Mutating a minibinder against a nuclear transport factor 2 family protein

The binder covers a surface of beta strands and adjoining loops on its target, a bacterial nuclear transport factor 2 family protein. It is a 65-residue minibinder that makes contact through two helices and nearby loops. All structures and effects on binding described here are computed predictions, not measurements.

Target sequence: MNREPEWIGEFSLDDKESINSLRAKQVFAIENGNANAYRELCTDDILLMLQGNDVVAGKSDFYESELKLFSNVKFESIKQIPIRIERQGNLAVEVGRQELVVAASAESPKDYKSDRKYSHVLRKTSDGWRFAVLMSNNSE

Starting binder: MSKLTPDELKIVAKAFLIMDDIPEAQDDFAKYWFKLMKGKDPTEEELEELRENFHDILEYYIENV

Co-folded model of the target and the binder:
């Protein structure tokens, strides 16, 4: 069961359920290496900003980037720990921590663990909440 | 991408400043911010001016909008 963040601003119960579902679907897509499912959680103009990587802009480039990543890397688990989410109009910003476990491979014989901080911009569209910006970097 | 209101820009500015700098993304942060603010892509001249002042612009929006 995911911990609840501090909700700042006007979130209905439906908003909270939708955002919690969006977060759960993100984790499921990544753990199953499902780039198609992941891109469907994003806006057409998604920005992906990962430390150490070029920015990926747009849903098509996002899909190709995630497809390539998942063909080379298996995420054993992703634990997201949302701390705070603040809404203004149809935008929300969530900040939190991510604990990642990447499976061992021929080039990396042990599982790799990473602690990251994240900031996600979410947009409420006519079809529900979607990720608009995904940012993460190392905590330390 | 639709132009954002000042209040919407304020929470996006918080998102950018909470993260440590991501040096590889600084131009793309500035371009994205400009598009949210103005509803269009910046010209090279507009980007150059924004690039020089970006951190200060984000702090201004957090403090004054």

Each step mutates the binder and compares the variant with the reference, the best design so far. The starting binder is the first reference.

Step 1. Problem: Is the A15T variant predicted to bind more weakly than the reference, or more strongly? Solution: More weakly, so the reference stays. Binder Ala15, in helix 1, rests against target Val93. With threonine, the binder cannot be placed reliably, perhaps because a branched side chain needs too much room.

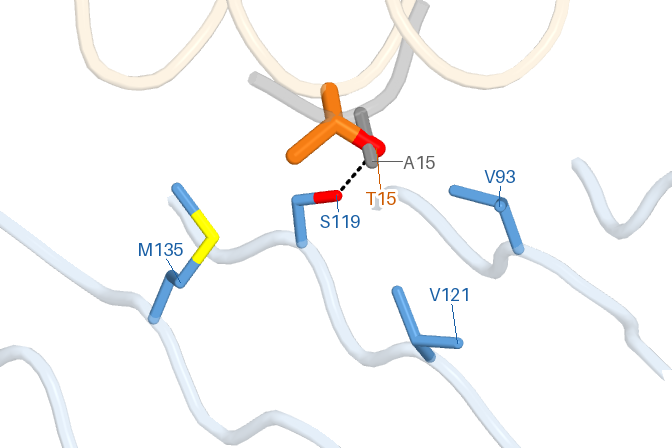
A15T, with the old side chain gray, the new one orange, and target Val93, Ser119, Val121 and Met135 blue. Here and below, any dashes link polar atoms that lie close in one sampled model; the discussion ignores those that don't recur across predictions.

Step 2. Problem: Does D7E/A15P outperform the reference in predicted binding? Solution: No, it underperforms and is dropped. In helix 1, Asp7 touches target Gln88 and Ala15 touches target Val93; the variant has no dependable placement. Proline may distort the helix, but neither mutation is tested alone.

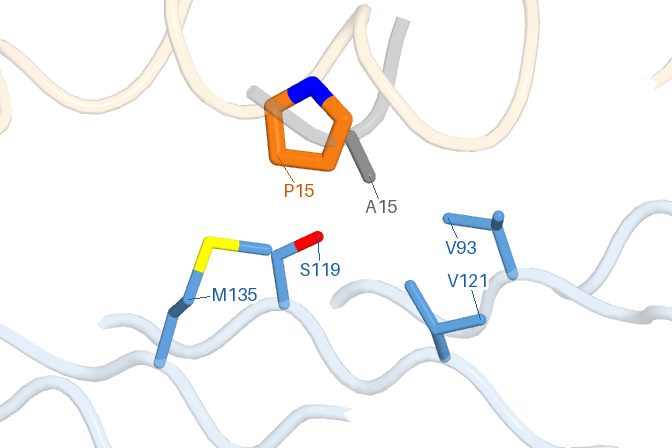
A15P laid onto the earlier pose, near target Val93, Ser119, Val121 and Met135.

Step 3. Problem: M19R would impair modelled recognition of the target. True? Solution: Not true; predicted recognition stays steady, and Met19 is retained. This helix 1 methionine lies against target Lys117, Tyr118, Ser119, Met135 and Ser136. Arginine instead hydrogen-bonds to target Asn137, which may offset the lost packing.

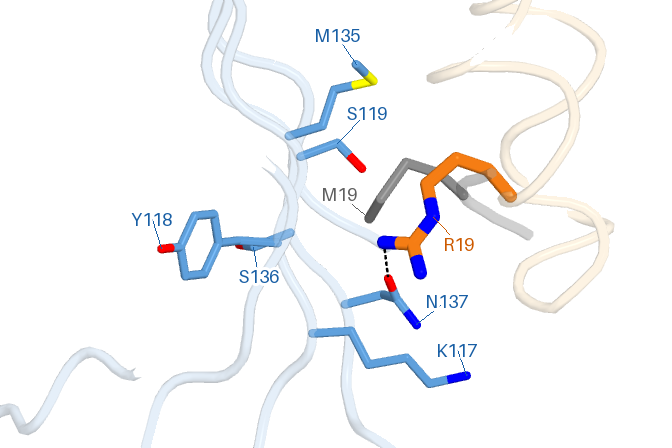
M19R beside target Lys117, Tyr118, Met135 and Asn137.

Step 4. Problem: Can A15G be regarded as beneficial for predicted engagement? Solution: Yes, and the variant becomes the reference. Alanine's contact with target Val93 gives way to a backbone hydrogen bond with target Ser119, and binder Met19 gains one with target Asn137. Having no side chain probably lets helix 1 sit closer, consistent with the threonine and proline results.

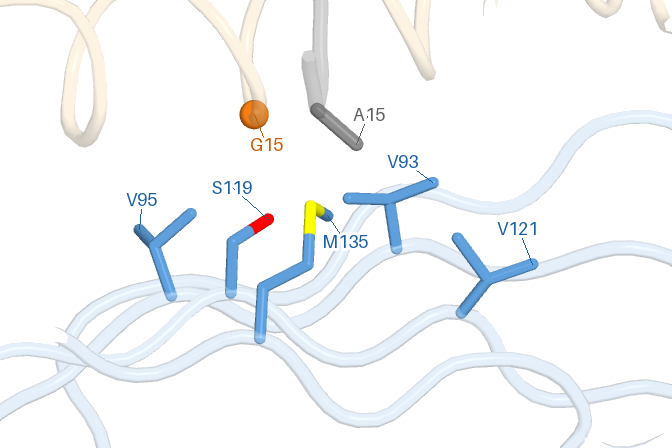
A15G beside target Val93, Val95, Ser119 and Met135.

Step 5. Problem: With Gly15 in place, should M19R weaken or strengthen computed binding? Solution: Weaken it, most likely, so Met19 stays. Methionine now combines its packing with the backbone bond to target Asn137, while the arginine variant's placement is uncertain. A closer helix may leave less room for a mutation that was tolerated before.

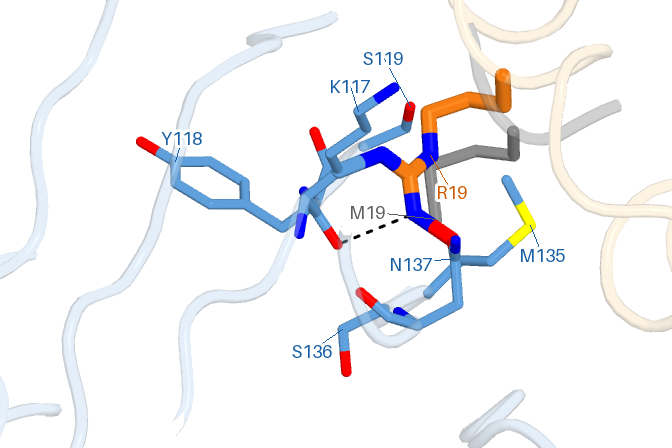
M19R near target Lys117, Ser119, Ser136 and Asn137.

Step 6. Problem: Is E8N expected to outperform the reference at binding? Solution: No, it falls far short and is discarded. Glu8 in helix 1 leans on target Leu91, and no convincing complex emerges with asparagine. The shorter side chain may not reach, though that contact hardly explains so large a loss.

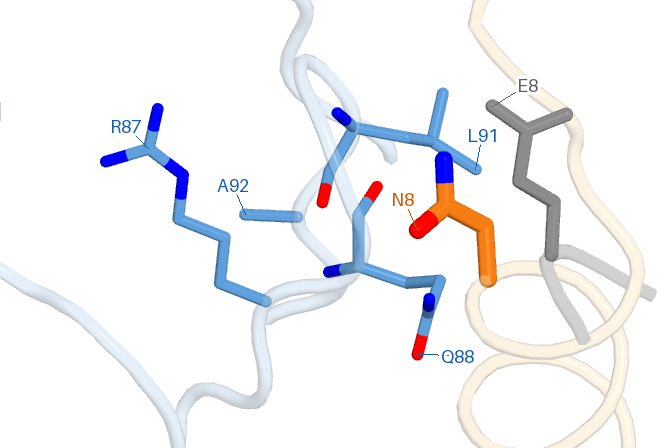
E8N laid onto the earlier pose, near target Arg87, Gln88 and Leu91.

Step 7. Problem: I11K would impair predicted recognition. True? Solution: True, and severely, so Ile11 stays. From helix 1, it nestles against target Glu86, Arg87, Gln88, Leu91, Ala92 and Val93. The lysine variant cannot be positioned with confidence, plausibly because burying a charge here is costly.

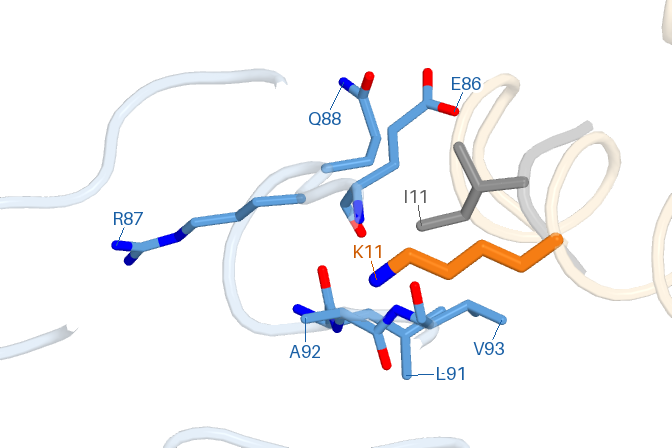
I11K laid onto the earlier pose, near target Glu86, Leu91 and Val93.

Step 8. Problem: Is E8K/F29Y beneficial for modelled engagement? Solution: No, it is highly detrimental and is dropped. Binder Glu8 meets target Leu91, while Phe29 in helix 2 meets target Met49 and Met135. The variant has no reliable placement. A hydroxyl may suit those methionines poorly, but position 8 is already sensitive, so tyrosine cannot be singled out.

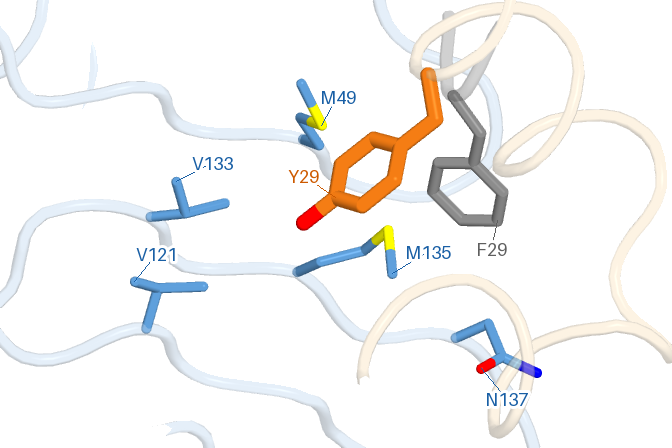
F29Y beside target Met49, Val133 and Met135.

Step 9. Problem: Would K14T make predicted binding weaker or stronger? Solution: Much weaker, so the reference stands. Lys14 in helix 1 forms a salt bridge with target Glu86. Short, uncharged threonine cannot replace it, which probably explains why the variant finds no clear seat on the target.

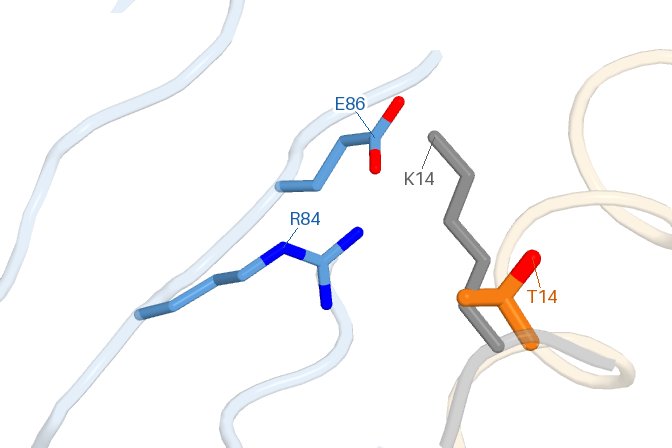
K14T beside target Arg84 and Glu86.

Step 10. Problem: Does D28M beat the reference in computed binding? Solution: No, it underperforms and is set aside. Asp28 in helix 2 touches target Val55, whereas methionine turns to target Met49. Binder Phe29 loses target Met49 and Met135, and binder Met19 loses its backbone bond to target Asn137. The new contact seems to cost more than it adds.

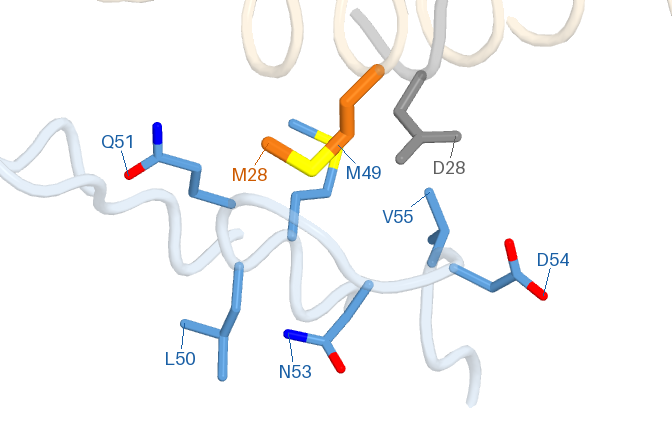
D28M beside target Met49, Asp54 and Val55.

Step 11. Problem: I22N is expected to impair recognition. True? Solution: Not true; predicted recognition is about level, and Ile22 stays. Both residues at this binder loop position touch target Gln51 and Asn137. Asparagine adds a hydrogen bond to the latter, perhaps only repaying the cost of shedding water.

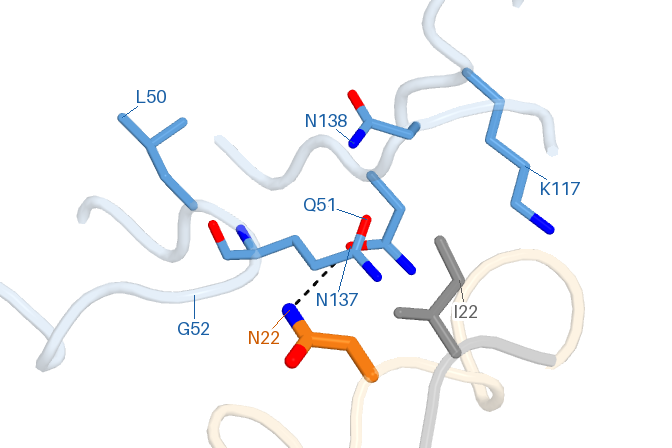
I22N beside target Gln51, Asn137 and Asn138.

Step 12. Problem: Can A25Q be counted as beneficial for computed engagement? Solution: Yes, greatly, and it joins the reference. Ala25 in helix 2 has no lasting contact. Glutamine reaches target Gln51 and hydrogen-bonds to target Asn137 and the backbone of target Met49 and Ser136, so its long, polar side chain apparently fills an unused site. Binder Glu24 also bonds to the backbone of target Gly52, while binder Ile18 trades a backbone bond with target Lys117 for packing.

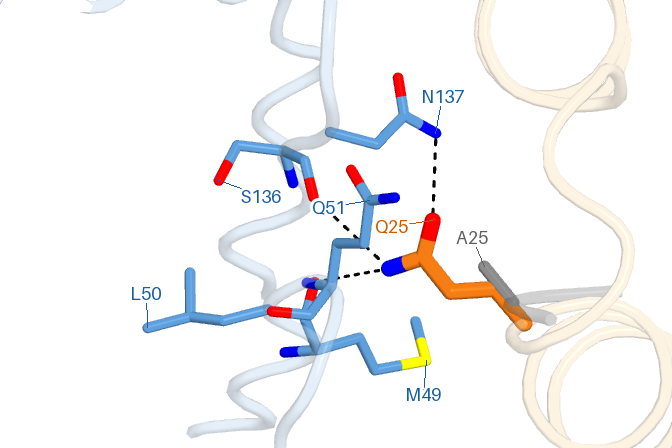
A25Q beside target Met49, Gln51, Ser136 and Asn137.

Step 13. Problem: Is I11T/E24L predicted to bind more weakly or more strongly? Solution: Far more weakly, and it is dropped. Of isoleucine's target partners, Thr11 keeps only Glu86 and Val93. In helix 2, Leu24 gives up target Gln51 and Gly52 and merely grazes target Met135. Binder Ile18 and Ile22 lose contacts, and binder Asp20 and Asp28 approach like charges on target Glu140 and Asp54. Either mutation could be responsible.

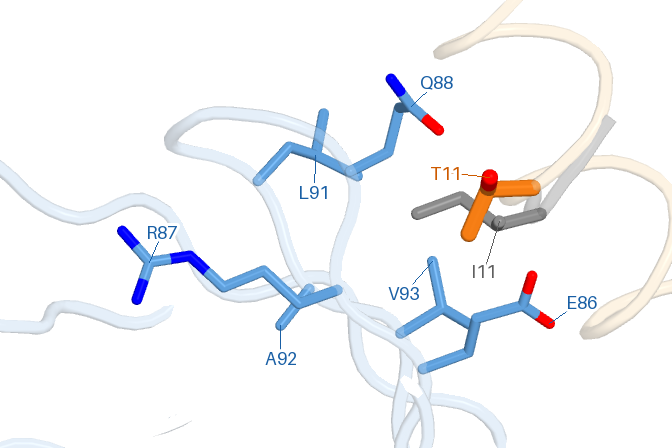
I11T beside target Glu86, Gln88, Leu91 and Val93.

Step 14. Problem: Does Y32L outperform the reference in modelled binding? Solution: Yes, and it is carried forward. Tyr32 in helix 2 touches target Leu47 and Met49; leucine keeps both and adds target Val133. The smaller, nonpolar side chain seems to fit this greasy patch better. The backbone bond from binder Gly15 to target Ser119, which had lapsed, returns.

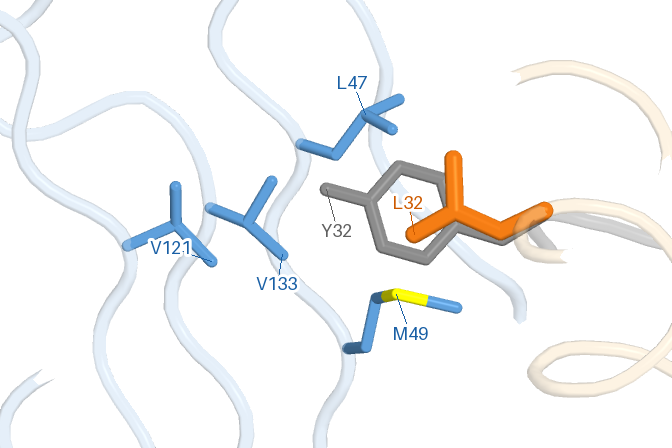
Y32L beside target Leu47, Met49 and Val133.

Step 15. Problem: L4S/Q25S would impair computed recognition. True? Solution: True, and badly, so neither is kept. Leu4, in the binder's opening loop, touches target Leu91, and binder Gln25 supplies its hydrogen bonds, but neither serine holds a contact. The binder shifts, and its Met1 leaves target Asp45, Val121 and Ala132. New bonds from binder Ile18 and Asp20 to target Lys117 evidently fail to compensate. Both shortened side chains may contribute.

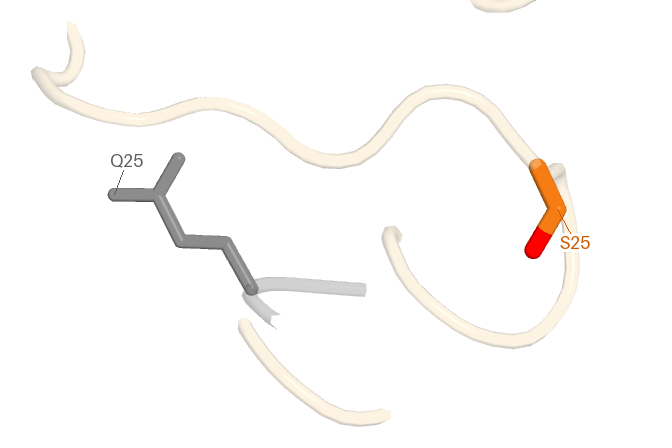
Q25S with the old binder laid onto the new pose and no target residue near enough to draw.

Step 16. Problem: Is D7N beneficial for predicted engagement? Solution: No, it is inconsequential, and the reference stands. Aspartate and asparagine both rest against target Gln88, suggesting that this helix 1 contact needs no negative charge.

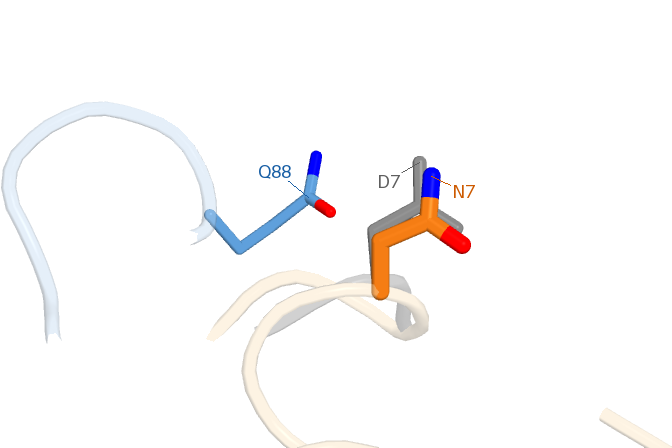
D7N beside target Gln88.

Step 17. Problem: Would D7K/I22V weaken or strengthen modelled binding? Solution: Strengthen it, most likely, and both mutations are kept. Lys7 still touches target Gln88, while Val22 keeps target Gln51 and Asn137 and adds Ser139. Binder Asp21 hydrogen-bonds to that serine, binder Lys14 adds packing with target Glu86, and binder Ile18 regains its backbone bond to target Lys117, though Gly15 loses its bond. Valine may let the loop settle, but the credit cannot be divided.

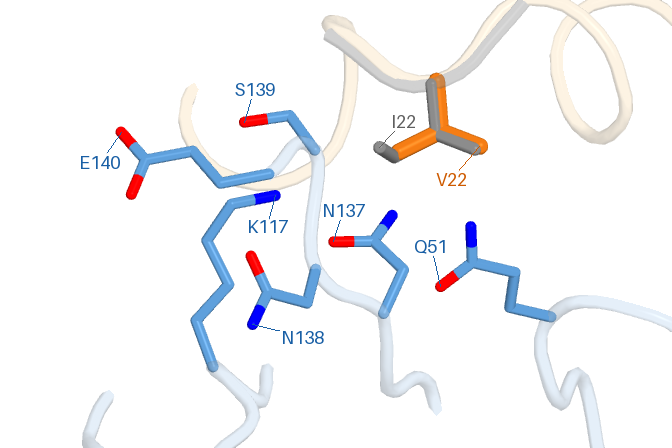
I22V beside target Gln51, Asn137 and Ser139.

Step 18. Problem: Is D28I expected to outperform the reference at binding? Solution: No, it underperforms, so Asp28 stays. Isoleucine keeps target Val55 and adds Met49, while binder Met1 and Ile18 gain target Val133 and Val95, respectively. These contacts do not explain the loss, although methionine, also hydrophobic, fares poorly here too.

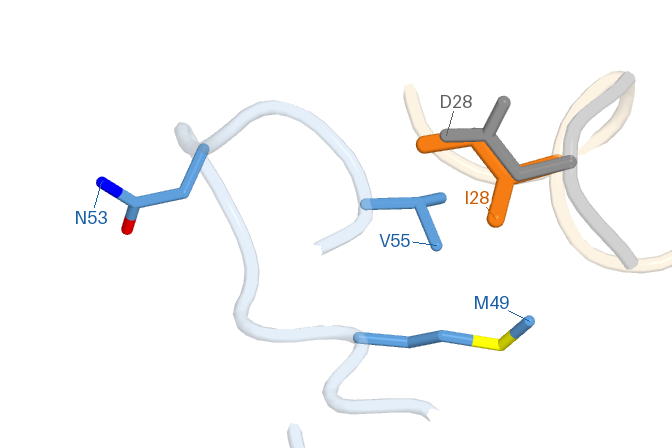
D28I beside target Met49, Asn53 and Val55.

The best design overall is D7K/A15G/I22V/A25Q/Y32L, predicted to bind far better than the starting binder and modelled with a confident interface.

Final binder: MSKLTPKELKIVAKGFLIMDDVPEQQDDFAKLWFKLMKGKDPTEEELEELRENFHDILEYYIENV

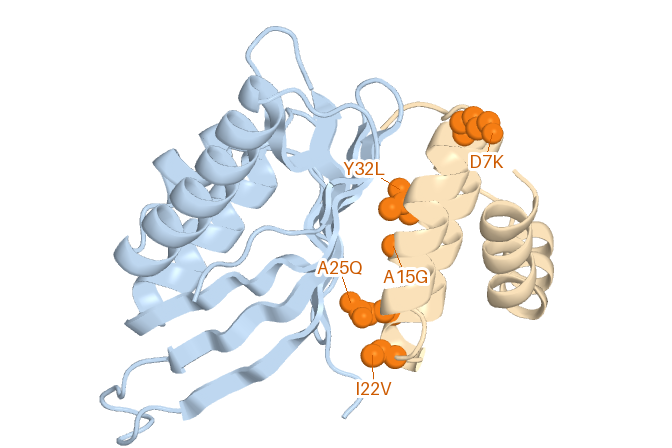
The whole final complex, with the target pale blue, the binder pale orange and the side chains that differ from the start as orange spheres.

Along binder helix 1, the predictions favor a sizeable hydrophobic residue, Ile11, against target Leu91 and Val93, a positive Lys14 opposite target Glu86, and Glu8 beside target Leu91. Position 15 does best with no side chain, accompanied by a flexible Met19 lying across the target's strands. In helix 2, they favor a long, polar Gln25 that bonds to target Asn137 and the Met49 backbone, and an aliphatic Leu32 on target Leu47, Met49 and Val133. Binder Leu4 and Phe29 supply further nonpolar contacts, though neither is tested alone. Positions 7 and 22 are more tolerant, with lysine and valine favored as a pair.

The predictions argue against bulk at binder position 15, a charge at 11, arginine at 19 alongside Gly15, and shorter neutral residues at 8 or 14. They also disfavor hydrophobic replacements for Asp28, even when these add contacts.